# Editing a minibinder against restriction endonuclease subunit R

The target was restriction endonuclease subunit R from Crocinitomicaceae.

Target sequence: MEPLNLPNANLRLKKKNRRLYVWCIVRKKELICTPEEWVRQHFIHYLVNYRKIPIGLISSEFSLNYNGILKRADIVVFKKNTEPILIVECKAPNINLNQKTIFQIAQYNFKLNAKYLCLTNGLDHFYCEINTENGNINNIDEIPLDLVD

Starting binder sequence: LSEKILKKLYKVMYRLFKKNKKLEKKLFKLFDKAFKKGIPSFKGMKKLIKKVRKLINKVYKEEVKELKKLKKEVEEEEKQ

The two are predicted to dock like this:
């Protein structure tokens, strides 16, 4: 797997019949370790181990319902009061991203109303802050250290 | 298509979603269709703006004015 621009993670890996699996600490099951899953698991461990976010405040493959239209957000981080605070979308490292690409995931925020969005391929990370009162978007370099509190 | 236009579109859509739950499904469908394959082209953005304007025309005069102004900005950028 390609080295990422994220802190080293102590991922639980298992090779079985020429296929790599990774343990997901949020979903509590083994997943096929695709390049995208490699990014997602590194980002989850970054949130837990570096940002000190309790695992219980992180959801993966979070379901959204727009009156019968189902969508899934990759990672959602919640505040202790149960309100969403951050939505993260992960892509494989070979997918080129830019700041504008974040607008593809902005639609999730019409329902979730999170303050921060993040788009990452594990090498480049793009963030924005959304004013939840009026919908103004400001690009930022990194999420704040006190995200959940 | 510039970030400035995308941010302005998002702001208008955000306000519409907050104001009227009855339009939520229709607005979401329009936004999702336009962004499904990536950031819309200039033509795709003009089409989205037109469809949103038609949907809200009876109810939200201020947002209609904002979308008309935004369409002009899209056209100006297209000429570049």
């Amino acid at each position: 797997m390609e080295p990422l621009n994220l802190p080293n993670a102590n991922l639980r890996l298992k090779k079985k019949n020429r296929r790599l699996y990774v343990w997901c600490i949020v979903r509590k099951k083994e997943l096929i370790c695709t390049p995208e899953e490699w990014v997602r698991q590194h980002f989850i461990h970054y949130l837990v181990n570096y940002r000190k976010i309790p695992i219980g405040l992180i959801s993966s493959e979070f379901s959204l319902n727009y009156n019968g239209i189902l969508k899934r957000a990759d990672i959602v981080v919640f505040k202790k009061n149960t309100e969403p605070i951050l939505i993260v979308e992960c892509k494989a490292p070979n997918i080129n991203l830019n700041q504008k690409t974040i607008f593809q995931i902005a639609q999730y925020n019409f329902k979730l109303n999170a303050k921060y969005l993040c788009l990452t391929n594990g090498l480049d990370h793009f963030y924005c802050e959304i004013n939840t009162e009026n919908g103004n978007i400001n690009n930022i370099d990194e999420i704040p250290l006190d995200l959940v509190d | 298509l510039s970030e400035k236009i995308l941010k302005k579109l998002y702001k208008v859509m955000y306000r519409l979603f907050k104001k009227n739950k009855k339009l939520e499904k229709k607005l979401f469908k329009l936004f999702d269709k336009a962004f499904k394959k990536g950031i819309p082209s200039f033509k795709g953005m003009k089409k989205l703006i037109k469809k949103v304007r038609k949907l809200i025309n009876k109810v939200y005069k201020e947002e209609v004015k904002e979308l008309k102004k935004l369409k002009k900005e899209v056209e100006e950028e297209e000429k570049q």

All structures and effects on binding here were computed rather than measured, and reflect how a prediction model judged each interface.

## The two helices around target Phe103 and Phe110

The first candidate changed tyrosine 10 to isoleucine and phenylalanine 17 to glutamine in the binder's first helix. Both rings had touched target Phe110, and the tyrosine also met Ala106, Ile130, Gly135 and Ile137. In predicted binding, the pair was inferior to the start, which remained the working design. The isoleucine no longer reached target Phe110, Ile130 or Gly135, so lost aromatic surface was a plausible cause.

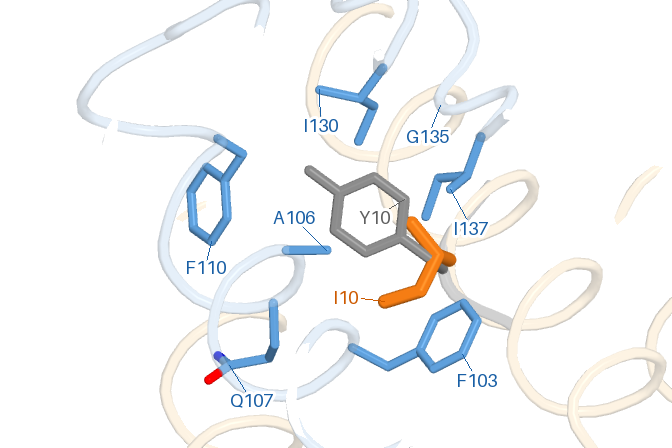
Tyrosine 10 (gray) to isoleucine (orange), with target residues including Ala106, Phe110 and Ile137 in blue. In every panel, a dashed line is a polar contact in that particular model; only those that persist from model to model count as bonds in the text.

Next came glutamate 3 to serine, phenylalanine 31 to isoleucine, aspartate 32 to tyrosine and isoleucine 39 to glutamate. On the target, the glutamate had hydrogen-bonded to Asn139, the phenylalanine touched Gln107 and Phe110, the aspartate paired with Lys71, and the isoleucine met Lys100. The prediction was strongly unfavorable. No reliable binding arrangement emerged, leaving the cause unresolved.

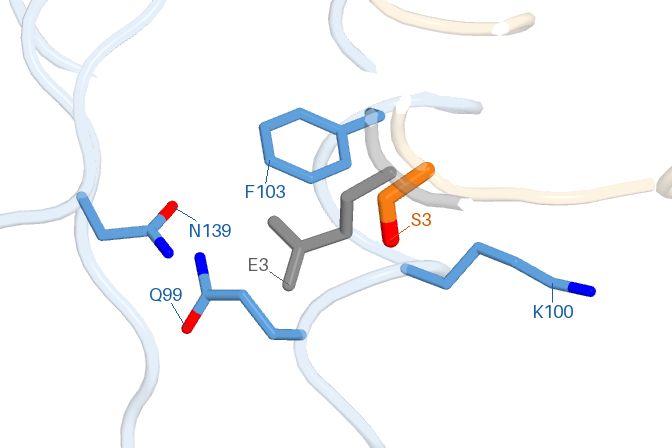
Glutamate 3 to serine, near target Gln99, Lys100 and Asn139.

Another candidate changed tyrosine 14 to phenylalanine and phenylalanine 17 to lysine. Both old residues touched target Phe110, and the tyrosine hydrogen-bonded to Asn113 and the Thr132 backbone. The change was roughly neutral for modelled binding and was not kept. Those hydrogen bonds disappeared, while binder Lys18 gained a possibly compensating salt bridge to target Glu133.

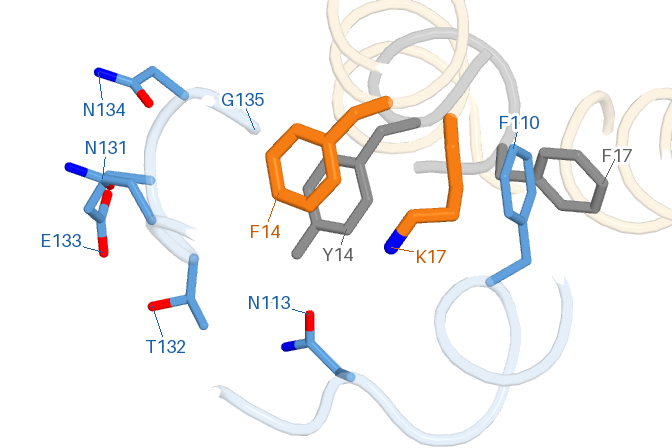
Tyrosine 14 to phenylalanine and phenylalanine 17 to lysine, near target Phe110, Asn113 and Thr132.

Tyrosine 14 to phenylalanine returned alongside glutamate 3 to tryptophan, lysine 7 to glutamine and lysine 11 to glutamine. The glutamate had contacted target Gln99, Lys100 and Asn139, while the lysines together covered Phe103, Asn136 and Ile137. This candidate was predicted to bind better and became the working design. Binder Trp3 now also reached target Ile102, Phe103 and Ile137, and binder Gln7 hydrogen-bonded to the target's Ile137 backbone. A large ring plausibly suited that nonpolar patch, though the edits were judged together.

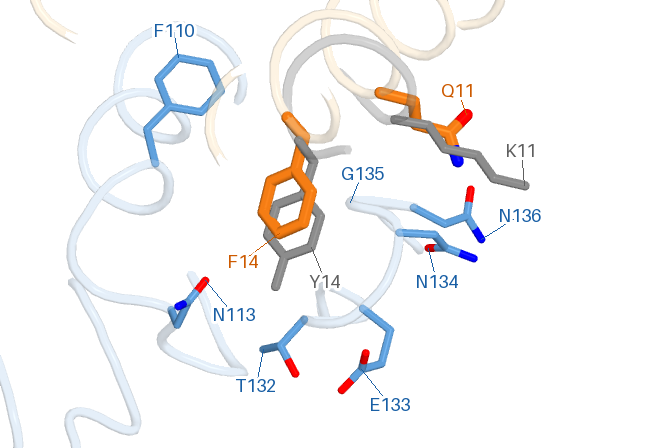
Tyrosine 14 to phenylalanine and lysine 11 to glutamine, near target Phe110, Gly135 and Asn136.

The following candidate combined glutamine 11 to alanine with phenylalanine 28 to tyrosine, phenylalanine 31 to proline and phenylalanine 35 to leucine. The glutamine had touched target Gly135 and Asn136, while the second-helix rings covered a surface including Tyr66, Phe103 and Gln107. The computed effect was very unfavorable, and the binder could not be placed with confidence. Proline lacks the backbone hydrogen a helix needs, making it a reasonable but unproven suspect.

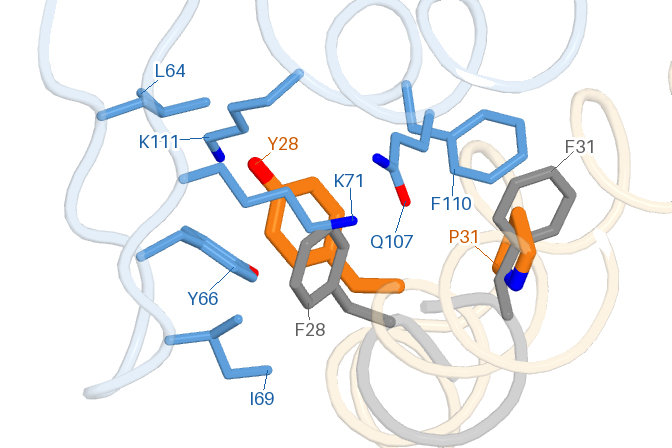
Phenylalanine 28 to tyrosine and phenylalanine 31 to proline, near target Tyr66, Gln107 and Phe110.

## The third helix, away from the contact face

Glycine 44 to glutamate altered a third-helix position with no consistent target contact. The change helped predicted binding and was carried forward. The glutamate made no lasting contact either, although binder Gln7 now touched target Phe103 and binder Ile39 reached target Thr101. Glutamate favors helices more than glycine does and may have steadied the fold, but direct contacts did not explain the gain.

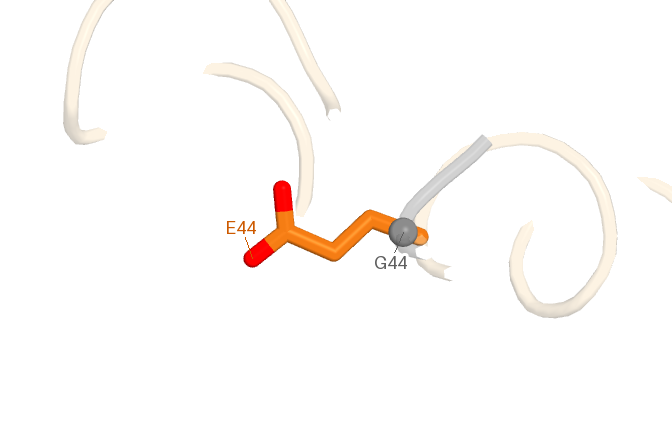
Glycine 44 to glutamate, with no target residue close enough to be drawn.

## Along target Phe110 and the Thr132 to Ile137 stretch

One candidate joined leucine 1 to glutamate with phenylalanines 14, 28 and 35 each to leucine. The original leucine's backbone had hydrogen-bonded to target Lys100, and the rings' partners included Phe110, Tyr66 and Phe103, respectively. As modelled, the result was far inferior to the working design. It had no dependable bound position, perhaps because so much aromatic surface vanished at once.

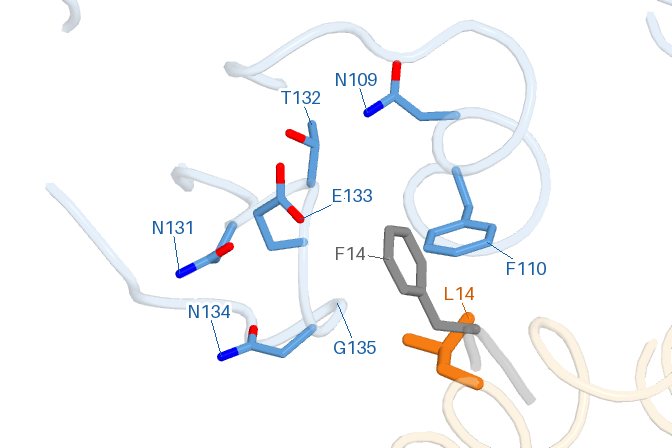
Phenylalanine 14 to leucine, near target Phe110, Thr132 and Gly135.

The next edits were leucine 6 to phenylalanine, tyrosine 10 to phenylalanine, glutamine 11 to serine and aspartate 32 to glutamate. On the target, the leucine had touched Lys100 and Phe103, the tyrosine hydrogen-bonded to the Ala106 backbone, the glutamine met Gly135 and Asn136, and the aspartate paired with Lys71. The predicted effect was sharply unfavorable. The salt bridge survived, but the Ala106 bond went with the hydroxyl, and serine traded the glutamine's contacts for a bond to the target's Asn134 backbone. Either loss could have contributed.

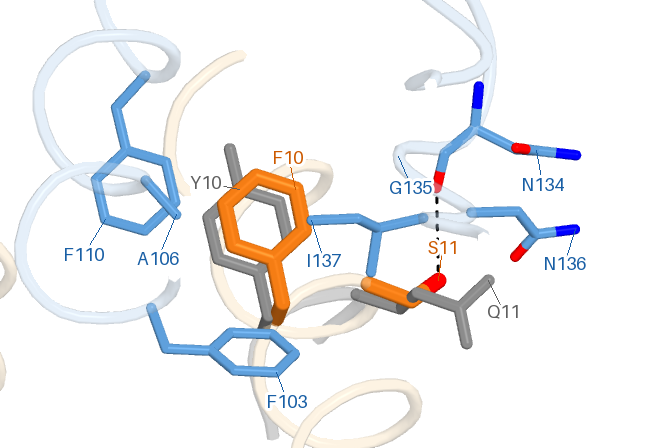
Tyrosine 10 to phenylalanine and glutamine 11 to serine, near target Ala106, Asn134 and Asn136.

Phenylalanine 14 to glutamine replaced a ring lying against target Phe110, Thr132, Asn134 and Gly135. This change badly hurt predicted binding. Glutamine retained only the Phe110 contact, suggesting that the position needed to bridge the target's helix and the neighboring loop.

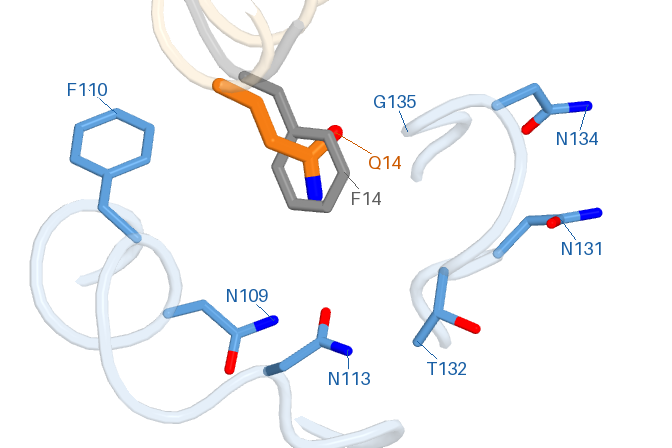
Phenylalanine 14 to glutamine, near target Phe110, Thr132 and Asn134.

Phenylalanine 14 to tyrosine put the starting residue back among those same neighbors. It was expected to bind less well than the working design. The ring kept its contacts and regained hydrogen bonds to target Asn113 and the Thr132 backbone, but elsewhere binder Lys18, Phe35 and Ile39 lost contacts. The hydroxyl may have shifted the binder, or its bonds may not have repaid the cost of shedding water.

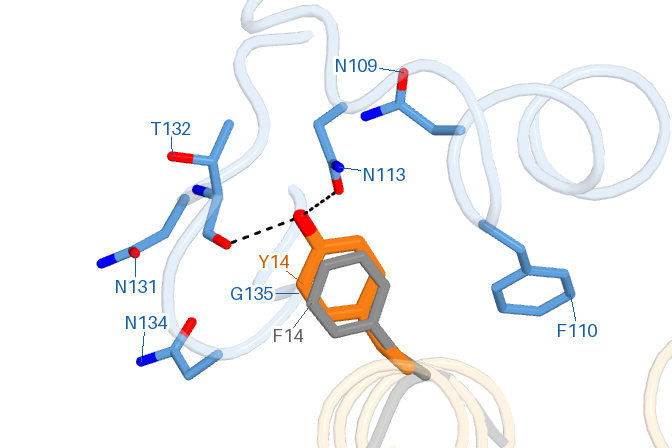
Phenylalanine 14 to tyrosine, near target Phe110, Asn113 and Thr132.

Phenylalanine 17 to arginine changed another neighbor of target Phe110. The computed result was strongly unfavorable. Arginine hydrogen-bonded to target Asn113 but left Phe110. Lysine here had kept that contact in an earlier, roughly neutral pair, so uncovering the target's ring seemed a likelier cause than charge alone.

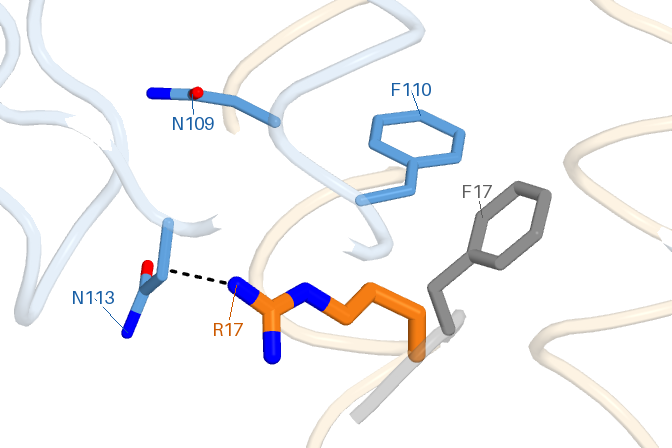
Phenylalanine 17 to arginine, near target Asn109, Phe110 and Asn113.

## The flanks at target Lys71 and Ile137

Glutamine 7 to glutamate came with aspartate 32 to arginine. The glutamine had hydrogen-bonded to the target backbone at Gly135 and Ile137, and the aspartate formed the Lys71 salt bridge. Together the edits greatly hurt modelled binding. Glutamate kept only the Ile137 bond, and arginine merely grazed target Ile69. Removing a hydrogen-bond donor and reversing a charge beside a lysine were both plausible costs.

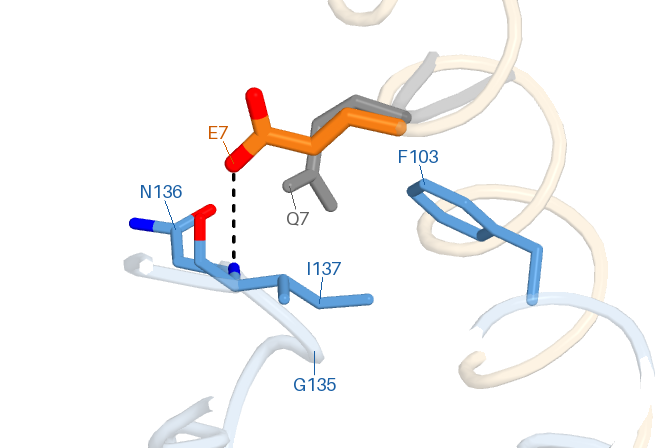
Glutamine 7 to glutamate, near target Gly135, Asn136 and Ile137.

Phenylalanine 28 to histidine altered a second-helix ring set among target Tyr66, Ile69, Lys71 and Gln107. In predicted binding, it fell below the working design. Histidine kept these neighbors and hydrogen-bonded to Gln107, but its smaller, more polar ring probably suited the greasy surfaces of Tyr66 and Ile69 less well.

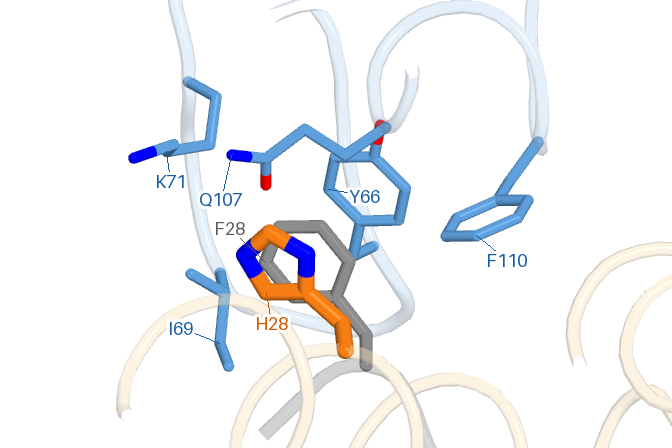
Phenylalanine 28 to histidine, near target Tyr66, Ile69 and Gln107.

Glutamine 7 to lysine was paired with lysine 25 to alanine. The glutamine had held the target's Gly135 and Ile137 backbone, while the old lysine lay against Asn67 and Ile69. The prediction was unfavorable. The new lysine bonded to target Asn136 and Asn138 instead, and alanine scarcely reached the target. Losing the backbone bonds may have mattered, though neither edit was isolated.

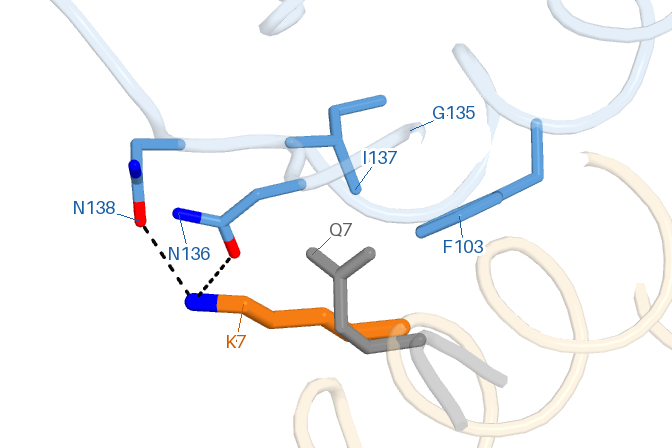
Glutamine 7 to lysine, near target Asn136, Ile137 and Asn138.

Lysine 18 to leucine replaced a first-helix residue hydrogen-bonded to the target backbone at Thr132 and Glu133. The change hurt predicted binding severely. Leucine only brushed Glu133, and a nonpolar side chain presumably offered little to the loop's backbone oxygens.

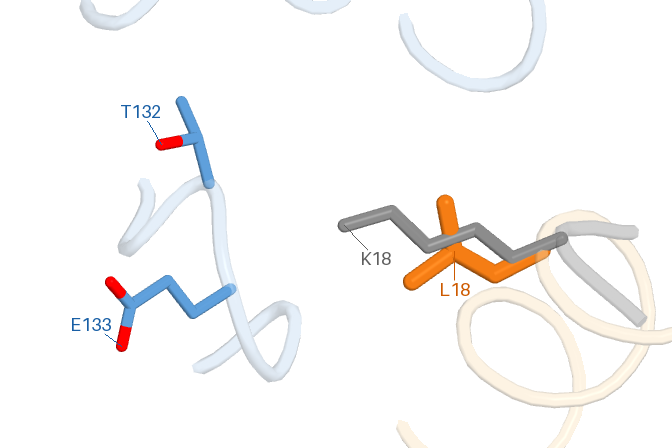
Lysine 18 to leucine, near target Thr132 and Glu133.

## The target helix and neighboring Tyr66

Leucine 6 to tyrosine and phenylalanine 17 to valine came next. The leucine had touched target Lys100 and Phe103, and the phenylalanine Phe110. The candidate was computed to be far inferior to the working design. Both replacements kept those partners, so their contacts did not explain the size of the drop.

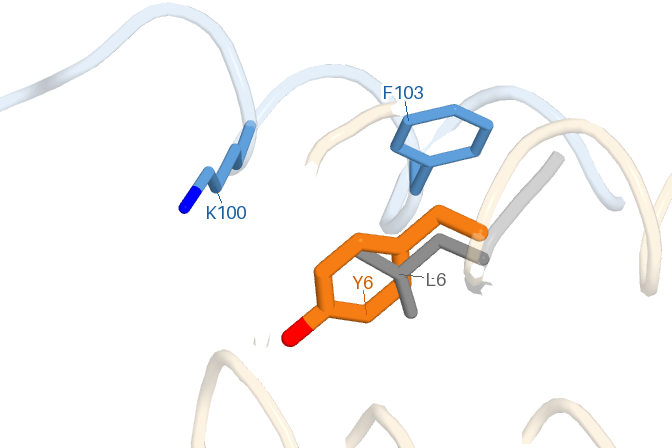
Leucine 6 to tyrosine, near target Lys100 and Phe103.

In the second helix, glutamate 24 to alanine accompanied phenylalanine 31 to tyrosine. The glutamate had formed a salt bridge with target Lys111, and the ring rested against Gln107 and Phe110. The predicted effect was favorable, and both edits entered the working design. Alanine gave up the salt bridge, while tyrosine kept the ring contacts and hydrogen-bonded to the target's Phe103 backbone. Binder Phe28 and Asp32 also gained bonds to target Gln107. The helix may have seated better, though neither edit could take sole credit.

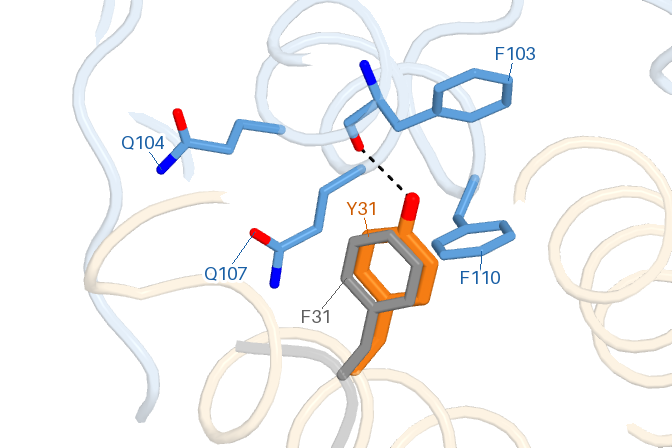
Phenylalanine 31 to tyrosine, near target Phe103, Gln107 and Phe110.

Another candidate combined leucine 6 to isoleucine, tyrosine 10 to phenylalanine, phenylalanine 28 to arginine and phenylalanine 35 to tyrosine. Binder Phe28 had sat among target residues including Leu64, Tyr66 and Ile69, and the other three all touched target Phe103. The change greatly hurt predicted binding, leaving no trustworthy model of the complex. Placing a charge in a largely nonpolar site was one possible cause.

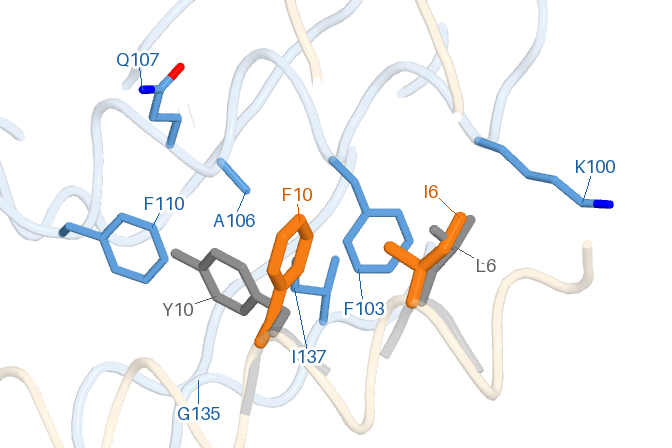
Tyrosine 10 to phenylalanine and leucine 6 to isoleucine, overlaid on the earlier design's pose near target Lys100, Phe103 and Ala106.

Methionine 13 to phenylalanine was tried with lysine 25 to alanine. The methionine had touched target Phe110, and the lysine Tyr66 and Asn67. Predicted binding was about on par with the working design, which was retained. The new ring still met target Phe110 and alanine still reached Asn67, suggesting either tolerance or offsetting effects.

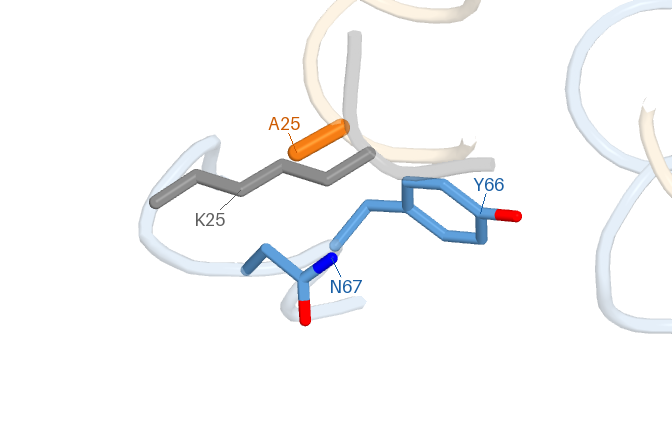
Lysine 25 to alanine, near target Tyr66 and Asn67.

## The whole interface

The best design carried glutamate 3 to tryptophan, lysines 7 and 11 to glutamine, tyrosine 14 to phenylalanine, glutamate 24 to alanine, phenylalanine 31 to tyrosine and glycine 44 to glutamate. Its interface was confidently modelled, and it was predicted to bind far better than the start.

Final binder sequence: LSWKILQKLYQVMFRLFKKNKKLAKKLFKLYDKAFKKGIPSFKEMKKLIKKVRKLINKVYKEEVKELKKLKKEVEEEEKQ

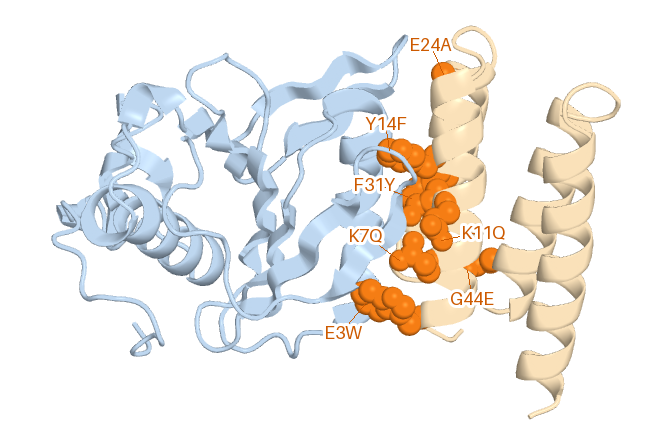
The final complex, with the target pale blue, the binder pale orange and side chains that differ from the start as orange spheres.

The predictions favored a broad aromatic face over target Phe103 and Phe110. On the binder, that meant Trp3, Tyr10, Phe14 and Phe17 in the first helix, supported by Leu6, and Phe28, Tyr31 and Phe35 in the second. Single edits made the clearest case for phenylalanine at positions 14, 17 and 28, while support for the others came from combined edits.

They also favored hydrogen bonds to the target's backbone, supplied by binder Gln7, Tyr10, Lys18 and Tyr31, along with binder Asp32 opposite target Lys71. Away from the interface, helix-friendly glutamate was preferred to glycine at binder position 44.

The predictions argued against removing several rings at once, putting proline in a contact helix or making binder Lys18 nonpolar. They also disfavored more polar replacements for binder Phe14, Phe17 and Phe28, which fared worse as single edits even when they added a hydrogen bond.